Student: The target is a BetI-type transcriptional repressor C-terminal domain-containing protein from Gammaproteobacteria: MHFRRAVQSCDYRRIVGGNFDETQVSSAAMKAWLAFWASSMHQPMLYRLQQVSSRRLLSNLVSEFRRELPRQQAQEAGYGLAALIDGLWLRAALSGKPLDKPLAHSLTRHFITQHLPTD

The starting design is a 74-residue minibinder: VILTPKQQAEIMADMAQRELESAEREVAEAGYATDYQRSYIEVITETIALLRKAAEQATGEEKSFQVLVNKAAQ

In silico complex, binder last:
Amino acid sequence: MHFRRAVQSCDYRRIVGGNFDETQVSSAAMKAWLAFWASSMHQPMLYRLQQVSSRRLLSNLVSEFRRELPRQQAQEAGYGLAALIDGLWLRAALSGKPLDKPLAHSLTRHFITQHLPTD
Amino acid sequence: VILTPKQQAEIMADMAQRELESAEREVAEAGYATDYQRSYIEVITETIALLRKAAEQATGEEKSFQVLVNKAAQ
């Protein structure tokens, strides 16, 4: 995530793109991430890292949604998008297949447009 | 997933190292660190050290990644 560059655009490609970067979606990386995630509930240091990483992701997403939404709605949208990103990683890791990047981008784009004002 | 505990610790340390370097670059470009960035950098740095220690202590007989990390944390 590129916090410094963040905030002048609701360009979902920039927010989401880093999470589906080619170096982040390799089979070994996804397996390690899943094992880390499972272990974090049982080891204080790993739990702490999971917490600060989650807060950083959520903060970046909420900040972007705050450009268009009031605080409460932005928090809900940011939480939902973070959950969708985590779920896409989880399903890919459990499948043993590479993450389907076009589908991940399509699903996250749809989610974002549903939360932003239109018409 | 069939990663040995040692492999798990090594891969996670390497991934965390890349994330640390990315966060440090963001701070350097901005010229300051927010409270979120400072906390993140502190925690991930400590976690990298723990994971590398766990990998160095691995004997190949550990039953799980969690056991390996808990031993290194003591």
């Amino acid at each position: 995530m590129h916090f410094r560059r963040a905030v002048q655009s609701c360009d979902y490609r920039r927010i989401v793109g880093g999470n589906f970067d080619e170096t982040q979606v390799s089979s070994a990386a996804m397996k390690a991430w899943l094992a880390f995630w499972a272990s974090s509930m049982h080891q204080p240091m790993l739990y702490r890292l999971q917490q600060v990483s989650s807060r950083r992701l959520l903060s970046n997403l909420v900040s972007e949604f705050r450009r268009e939404l009031p605080r409460q709605q932005a928090q809900e949208a940011g939480y939902g998008l973070a959950a969708l990103i985590d779920g896409l990683w989880l399903r890919a890791a459990l499948s043993g297949k590479p993450l389907d990047k076009p589908l991940a981008h399509s699903l996250t784009r749809h989610f974002i447009t549903q939360h932003l004002p239109t018409d | 997933v069939i990663l040995t505990p040692k492999q798990q610790a090594e891969i996670m340390a390497d991934m965390a190292q890349r994330e640390l370097e990315s966060a440090e670059r963001e701070v350097a470009e901005a010229g300051y660190a927010t409270d979120y960035q400072r906390s993140y950098i502190e925690v991930i740095t400590e976690t990298i050290a723990l994971l590398r220690k766990a990998a160095e202590q691995a004997t190949g007989e550990e039953k799980s990644f969690q056991v390996l990390v808990n031993k290194a944390a003591q």

How does it sit?

Tutor: Its three helices meet a mostly helical surface. Helix 1 lies against target A29, A32, A35 and F36, helix 2 follows the target from M45 to R56, and helix 3 reaches target S39, H42, Q43 and L46. All structures here are modeled, and the binding outcomes are predicted from them, not measured. Each step is compared with the reference, the best design so far.

Student: Binder E46, in helix 2, touches target M45 and forms a salt bridge with R48. What does E46->V do?

Tutor: Predicted binding is about the same. Valine keeps the M45 contact, while the salt bridge goes and binder L3 leaves target K31. The bridge seems dispensable, but only improvements are carried forward.

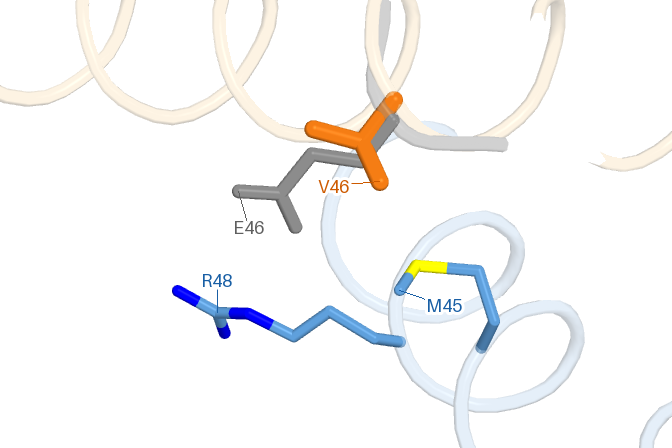
E46->V beside target M45 and R48, with the old side chain gray, the new one orange and target residues blue. Throughout, dashed lines are the polar contacts of just the one model drawn; only those that persist from model to model count as bonds in the text.

Student: And A73->K, in helix 3, where alanine grazes target Q43?

Tutor: That is predicted to impair binding. The variant has no reliable pose, so crowding by the longer lysine is only a guess.

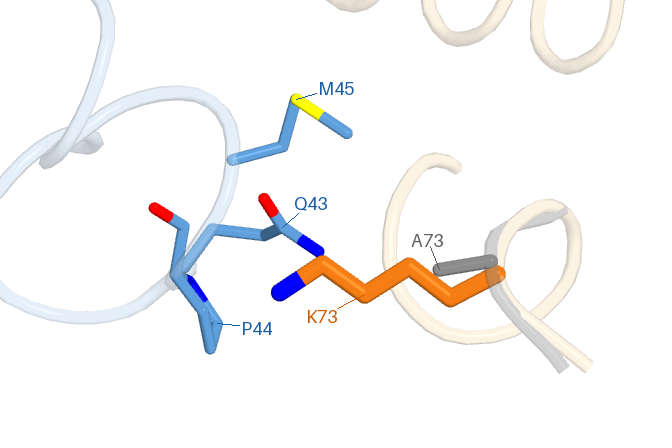
A73->K laid onto the reference pose, near target Q43, P44 and M45.

Student: Binder E29, in helix 1, has no lasting target contact. What about E29->D?

Tutor: Predicted binding holds level. Aspartate finds no partner either, which probably explains why shortening the side chain matters little.

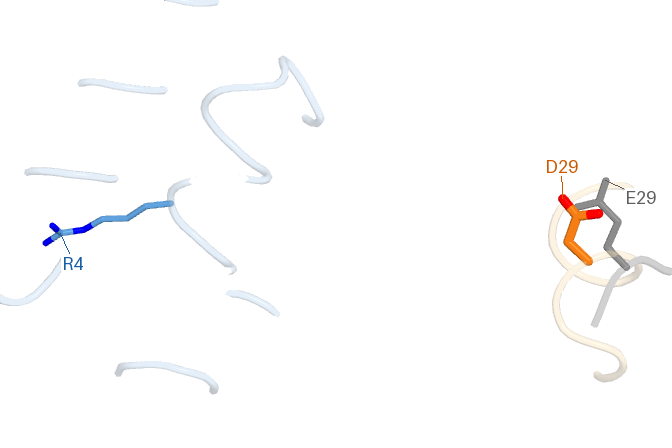
E29->D with target R4.

Student: Binder T34, in a loop, also lacks a steady contact. How does T34->V fare?

Tutor: It is predicted to impair binding. Valine stays off the target, and binder Q37 gains a hydrogen bond and packing with target R56, so the contacts don't explain the loss. Perhaps threonine's hydroxyl steadies the start of helix 2.

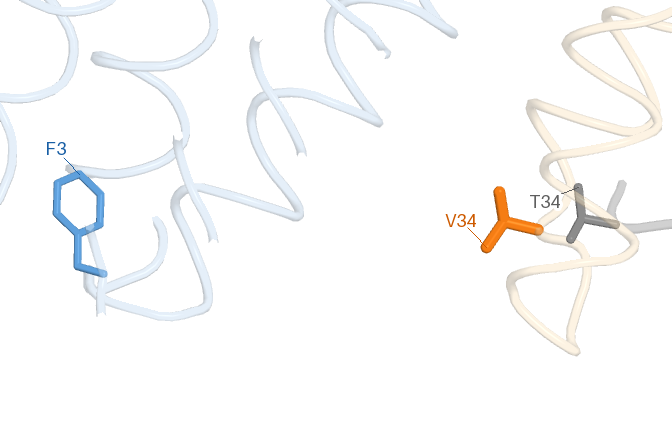
T34->V with target F3.

Student: What if E46->K reverses the charge that sits against target M45 and R48?

Tutor: Binding is predicted to stay much the same. Lysine holds neither contact, suggesting that neither contributes much.

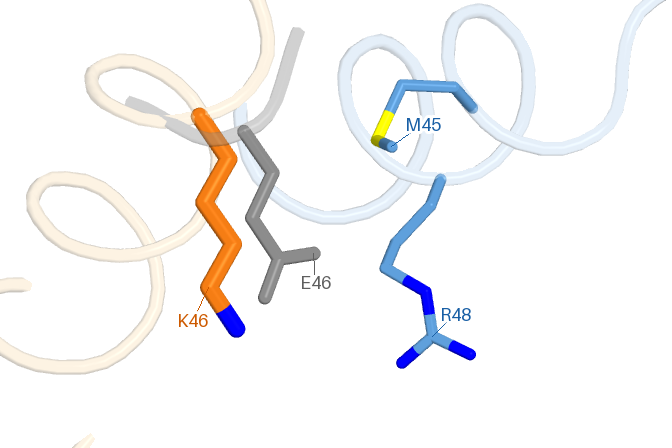
E46->K beside target M45 and R48.

Student: Binder V69, in helix 3, rests against target Q43. What follows from V69->N?

Tutor: The replacement is predicted to impair binding. Asparagine makes no stable contact, binder F65 loses target S39, and binder Q66 loses target H42. A nonpolar side chain here probably helps seat the helix.

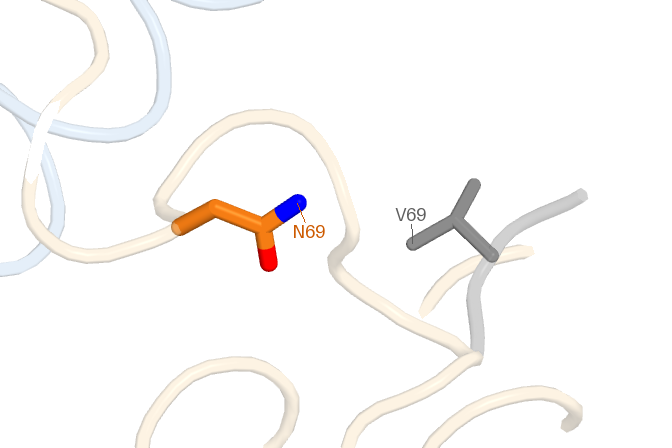
V69->N, with the old binder laid onto the new pose.

Student: And E46->D, shortening the acid that meets target M45 and R48?

Tutor: No real change in binding is predicted. Aspartate touches M45 without bridging to R48. Together with valine and lysine, it points to a tolerant position.

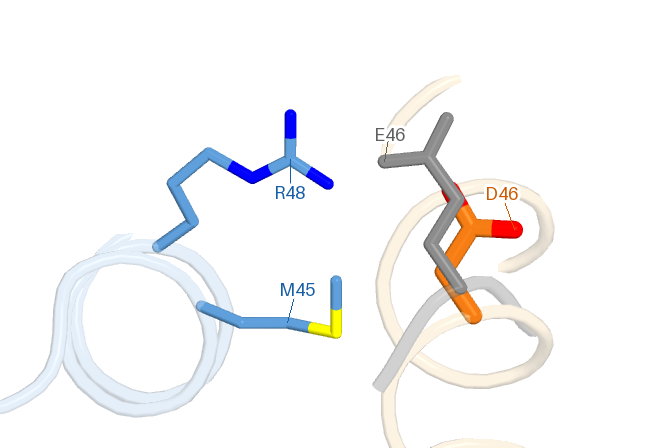
E46->D beside target M45 and R48.

Student: Binder Y36, in helix 2, only brushes target S59. What does Y36->Q do?

Tutor: This step is predicted to improve binding, and it becomes the reference. Glutamine lies against target R55 and hydrogen-bonds to its backbone and to target S59. The flexible amide apparently reaches polar partners that the rigid ring cannot.

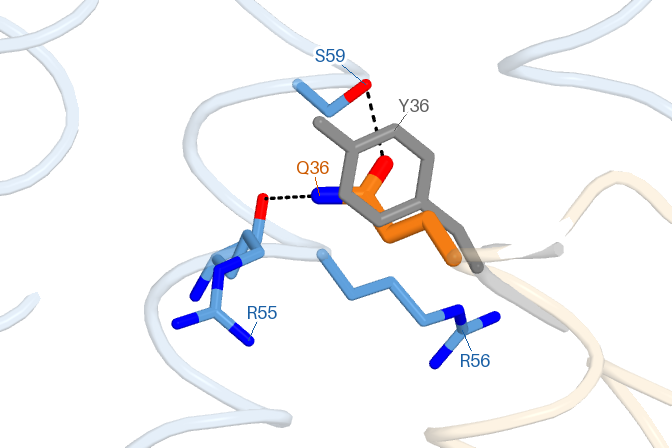
Y36->Q with target R55, R56 and S59.

Student: What about E29->Q, removing the charge from that helix 1 residue with no steady partner?

Tutor: It leaves predicted binding essentially unchanged. Glutamine doesn't engage the target either, so charge seems to matter as little as length here.

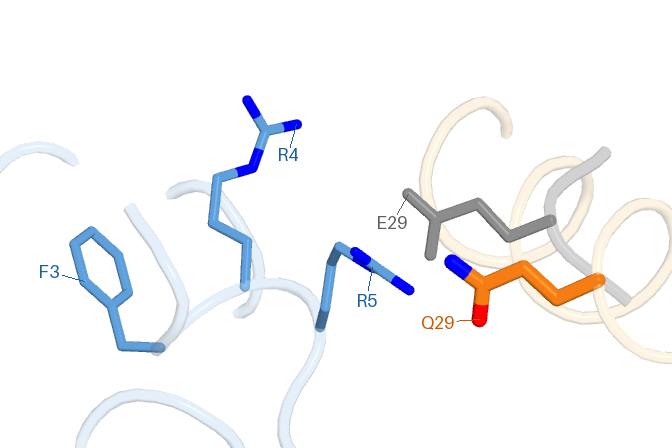
E29->Q with target F3, R4 and R5.

Student: Binder M12, in helix 1, sits against target A32 and F36. How does M12->L compare?

Tutor: The two are about equal in predicted binding. Leucine keeps F36 but loses A32, so nonpolar contact with the aromatic ring may suffice. Methionine stays.

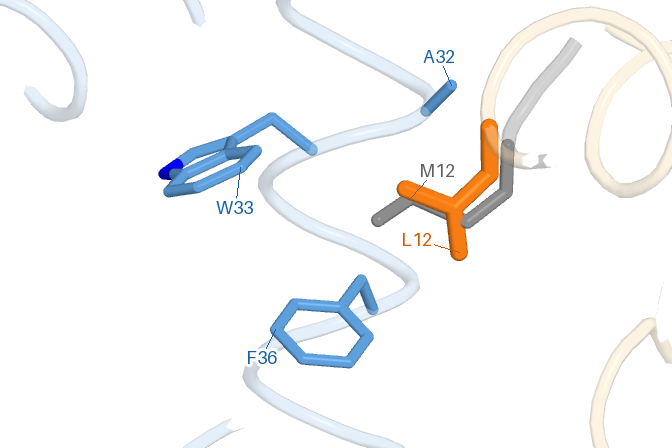
M12->L with target A32, W33 and F36.

Student: In the reference, Q8 of helix 1 lightly touches target A32 and A35. What about Q8->E?

Tutor: Binding is predicted to improve, so E8 joins Q36 in the reference. Glutamate settles against target A35, and binder M12 gains target W33. Helix 1 may sit more snugly. Attraction to nearby target K31 is conceivable, though no salt bridge appears.

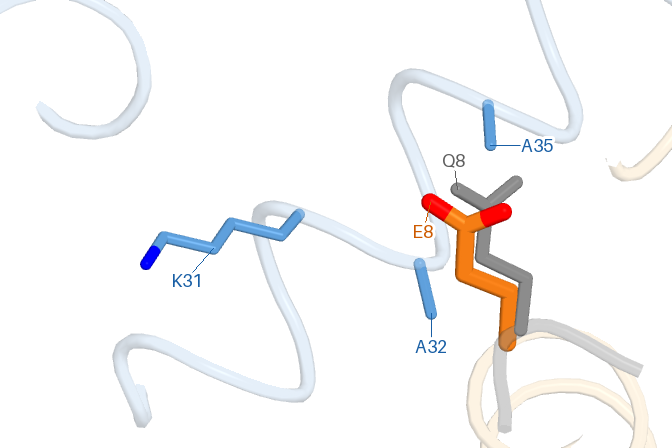
Q8->E with target K31, A32 and A35.

Student: Binder T47, in helix 2, contacts target M45 and L49. What happens with T47->V?

Tutor: Predicted binding hardly moves. Valine is similar in size and keeps both contacts, suggesting that shape matters more than the hydroxyl.

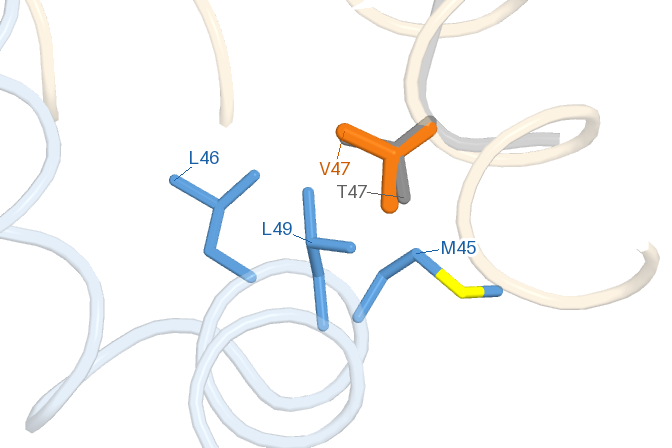
T47->V with target M45, L46 and L49.

Student: Binder Y40, in helix 2, lies across target V52, S53 and R56, hydrogen-bonding to that arginine. What does Y40->K do?

Tutor: It is predicted to impair binding severely, and no dependable pose emerges. A likely cause is repulsion between lysine and target R55 and R56.

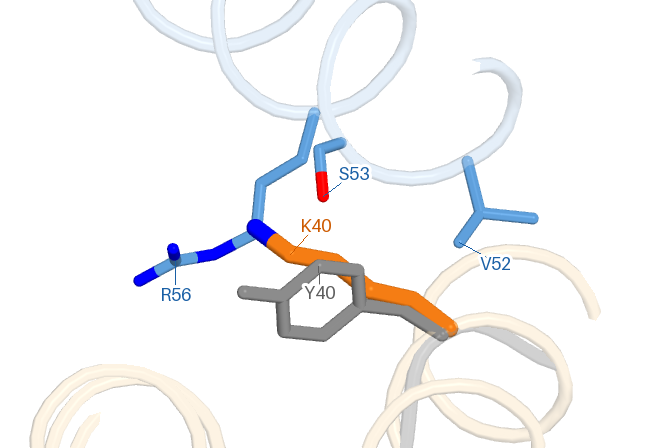
Y40->K laid onto the reference pose, near target V52, S53 and R56.

Student: And I11->L, in helix 1, where isoleucine covers target A28 and A32?

Tutor: The prediction is for similar binding. Leucine covers both alanines, although binder L3 loses target K31. Either nonpolar shape seems to fit, and isoleucine stays.

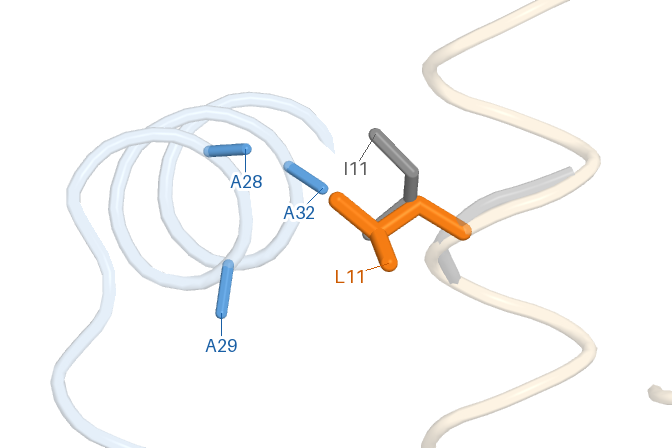
I11->L with target A28, A29 and A32.

Student: What about T47->W, at the threonine touching target M45 and L49?

Tutor: That replacement is predicted to impair binding greatly. Without a trustworthy pose the cause is uncertain, but a space suited to threonine or valine is probably too small for tryptophan.

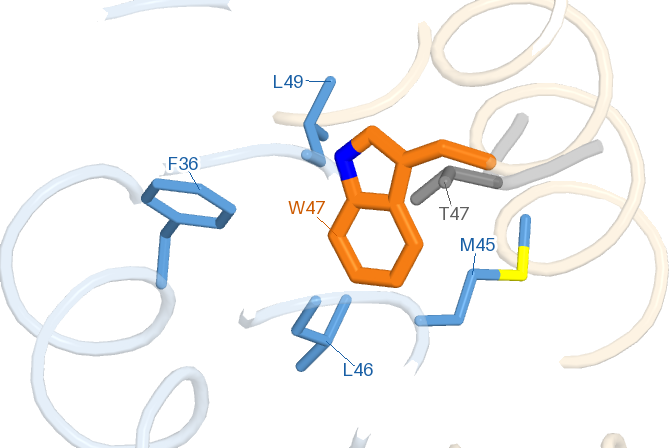
T47->W with target F36, M45, L46 and L49.

Student: Binder F65, in helix 3, nestles against target A35, S39 and L46. How does F65->D fare?

Tutor: It is predicted to impair binding sharply. Aspartate makes no lasting contact, and binder M12, Q66 and V69 lose target W33, S39 and Q43, respectively. A new hydrogen bond from binder E26 to target N60 doesn't compensate. The ring probably anchors the binder on a largely nonpolar patch, where burying a charge is costly.

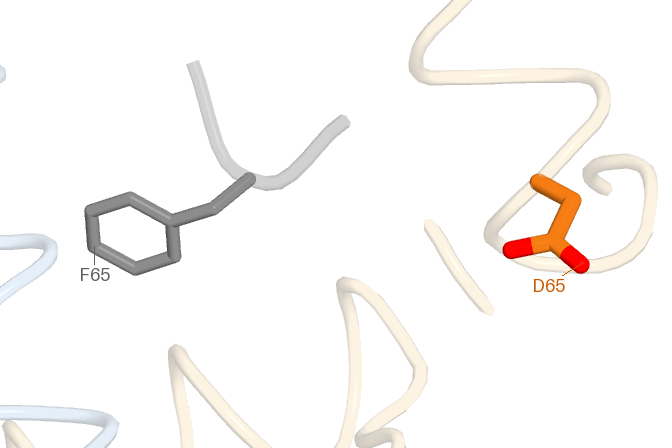
F65->D, with the old binder laid onto the new pose.

Student: And Y40->D, replacing the tyrosine against target V52, S53 and R56?

Tutor: This is predicted to improve binding and is carried forward. Aspartate keeps V52 and forms a salt bridge with target R55. Binder E8, E19 and I44 gain packing with target A32, S53 and V52, respectively, while binder Q36 loses its bond to target S59 and binder V43 leaves target L49. Given lysine's opposite result, complementary charge probably matters more here than bulk.

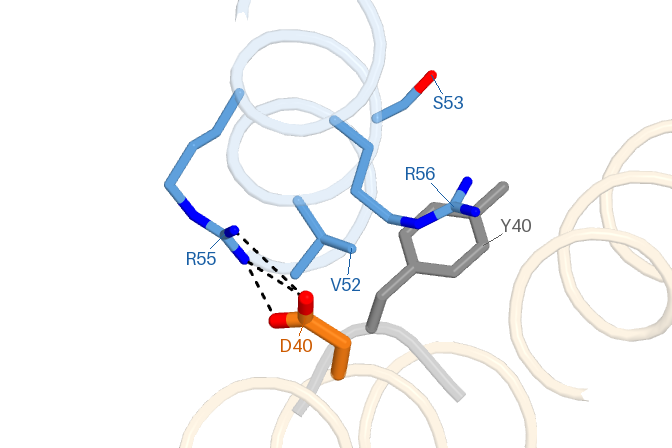
Y40->D with target V52, S53, R55 and R56.

Student: Which design is best overall?

Tutor: The one carrying Q8->E, Y36->Q and Y40->D: VILTPKQEAEIMADMAQRELESAEREVAEAGYATDQQRSDIEVITETIALLRKAAEQATGEEKSFQVLVNKAAQ

Together, these replacements are predicted to improve binding greatly over the start, and the interface is modeled with confidence.

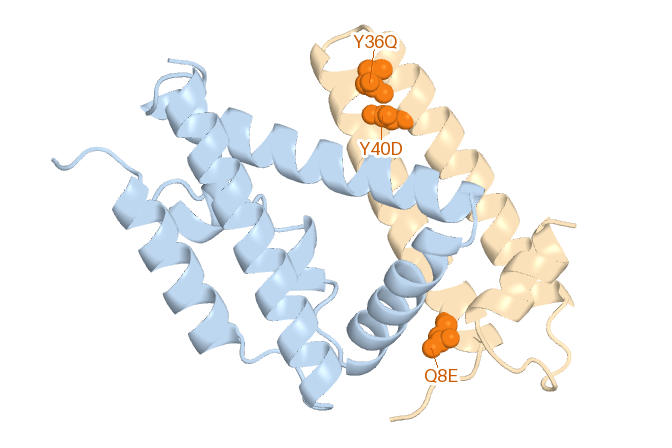
The final complex, with the target pale blue, the binder pale orange and the side chains from Q8->E, Y36->Q and Y40->D as orange spheres.

Student: So what does this target want from a binder?

Tutor: The predictions favor nonpolar packing alongside acidic and polar partners for the target's arginines. Binder D40 and Q36 engage target R55, while binder E19 and E26, neither varied here, form salt bridges with target R56.

On binder helix 3, they favor aromatic F65 and nonpolar V69, both against target L46. Binder position 47 suits a compact threonine or valine against target M45 and L49. On helix 1, glutamate is preferred to glutamine at 8, and medium-sized nonpolar side chains at 11 and 12 cover the target from A28 to F36. Binder positions 29 and 46 tolerate every replacement tried.

The things to avoid in the binder are positive charge at 40, a large ring at 47 and an acid at 65, and, less severely, asparagine at 69, lysine at 73 and valine at 34.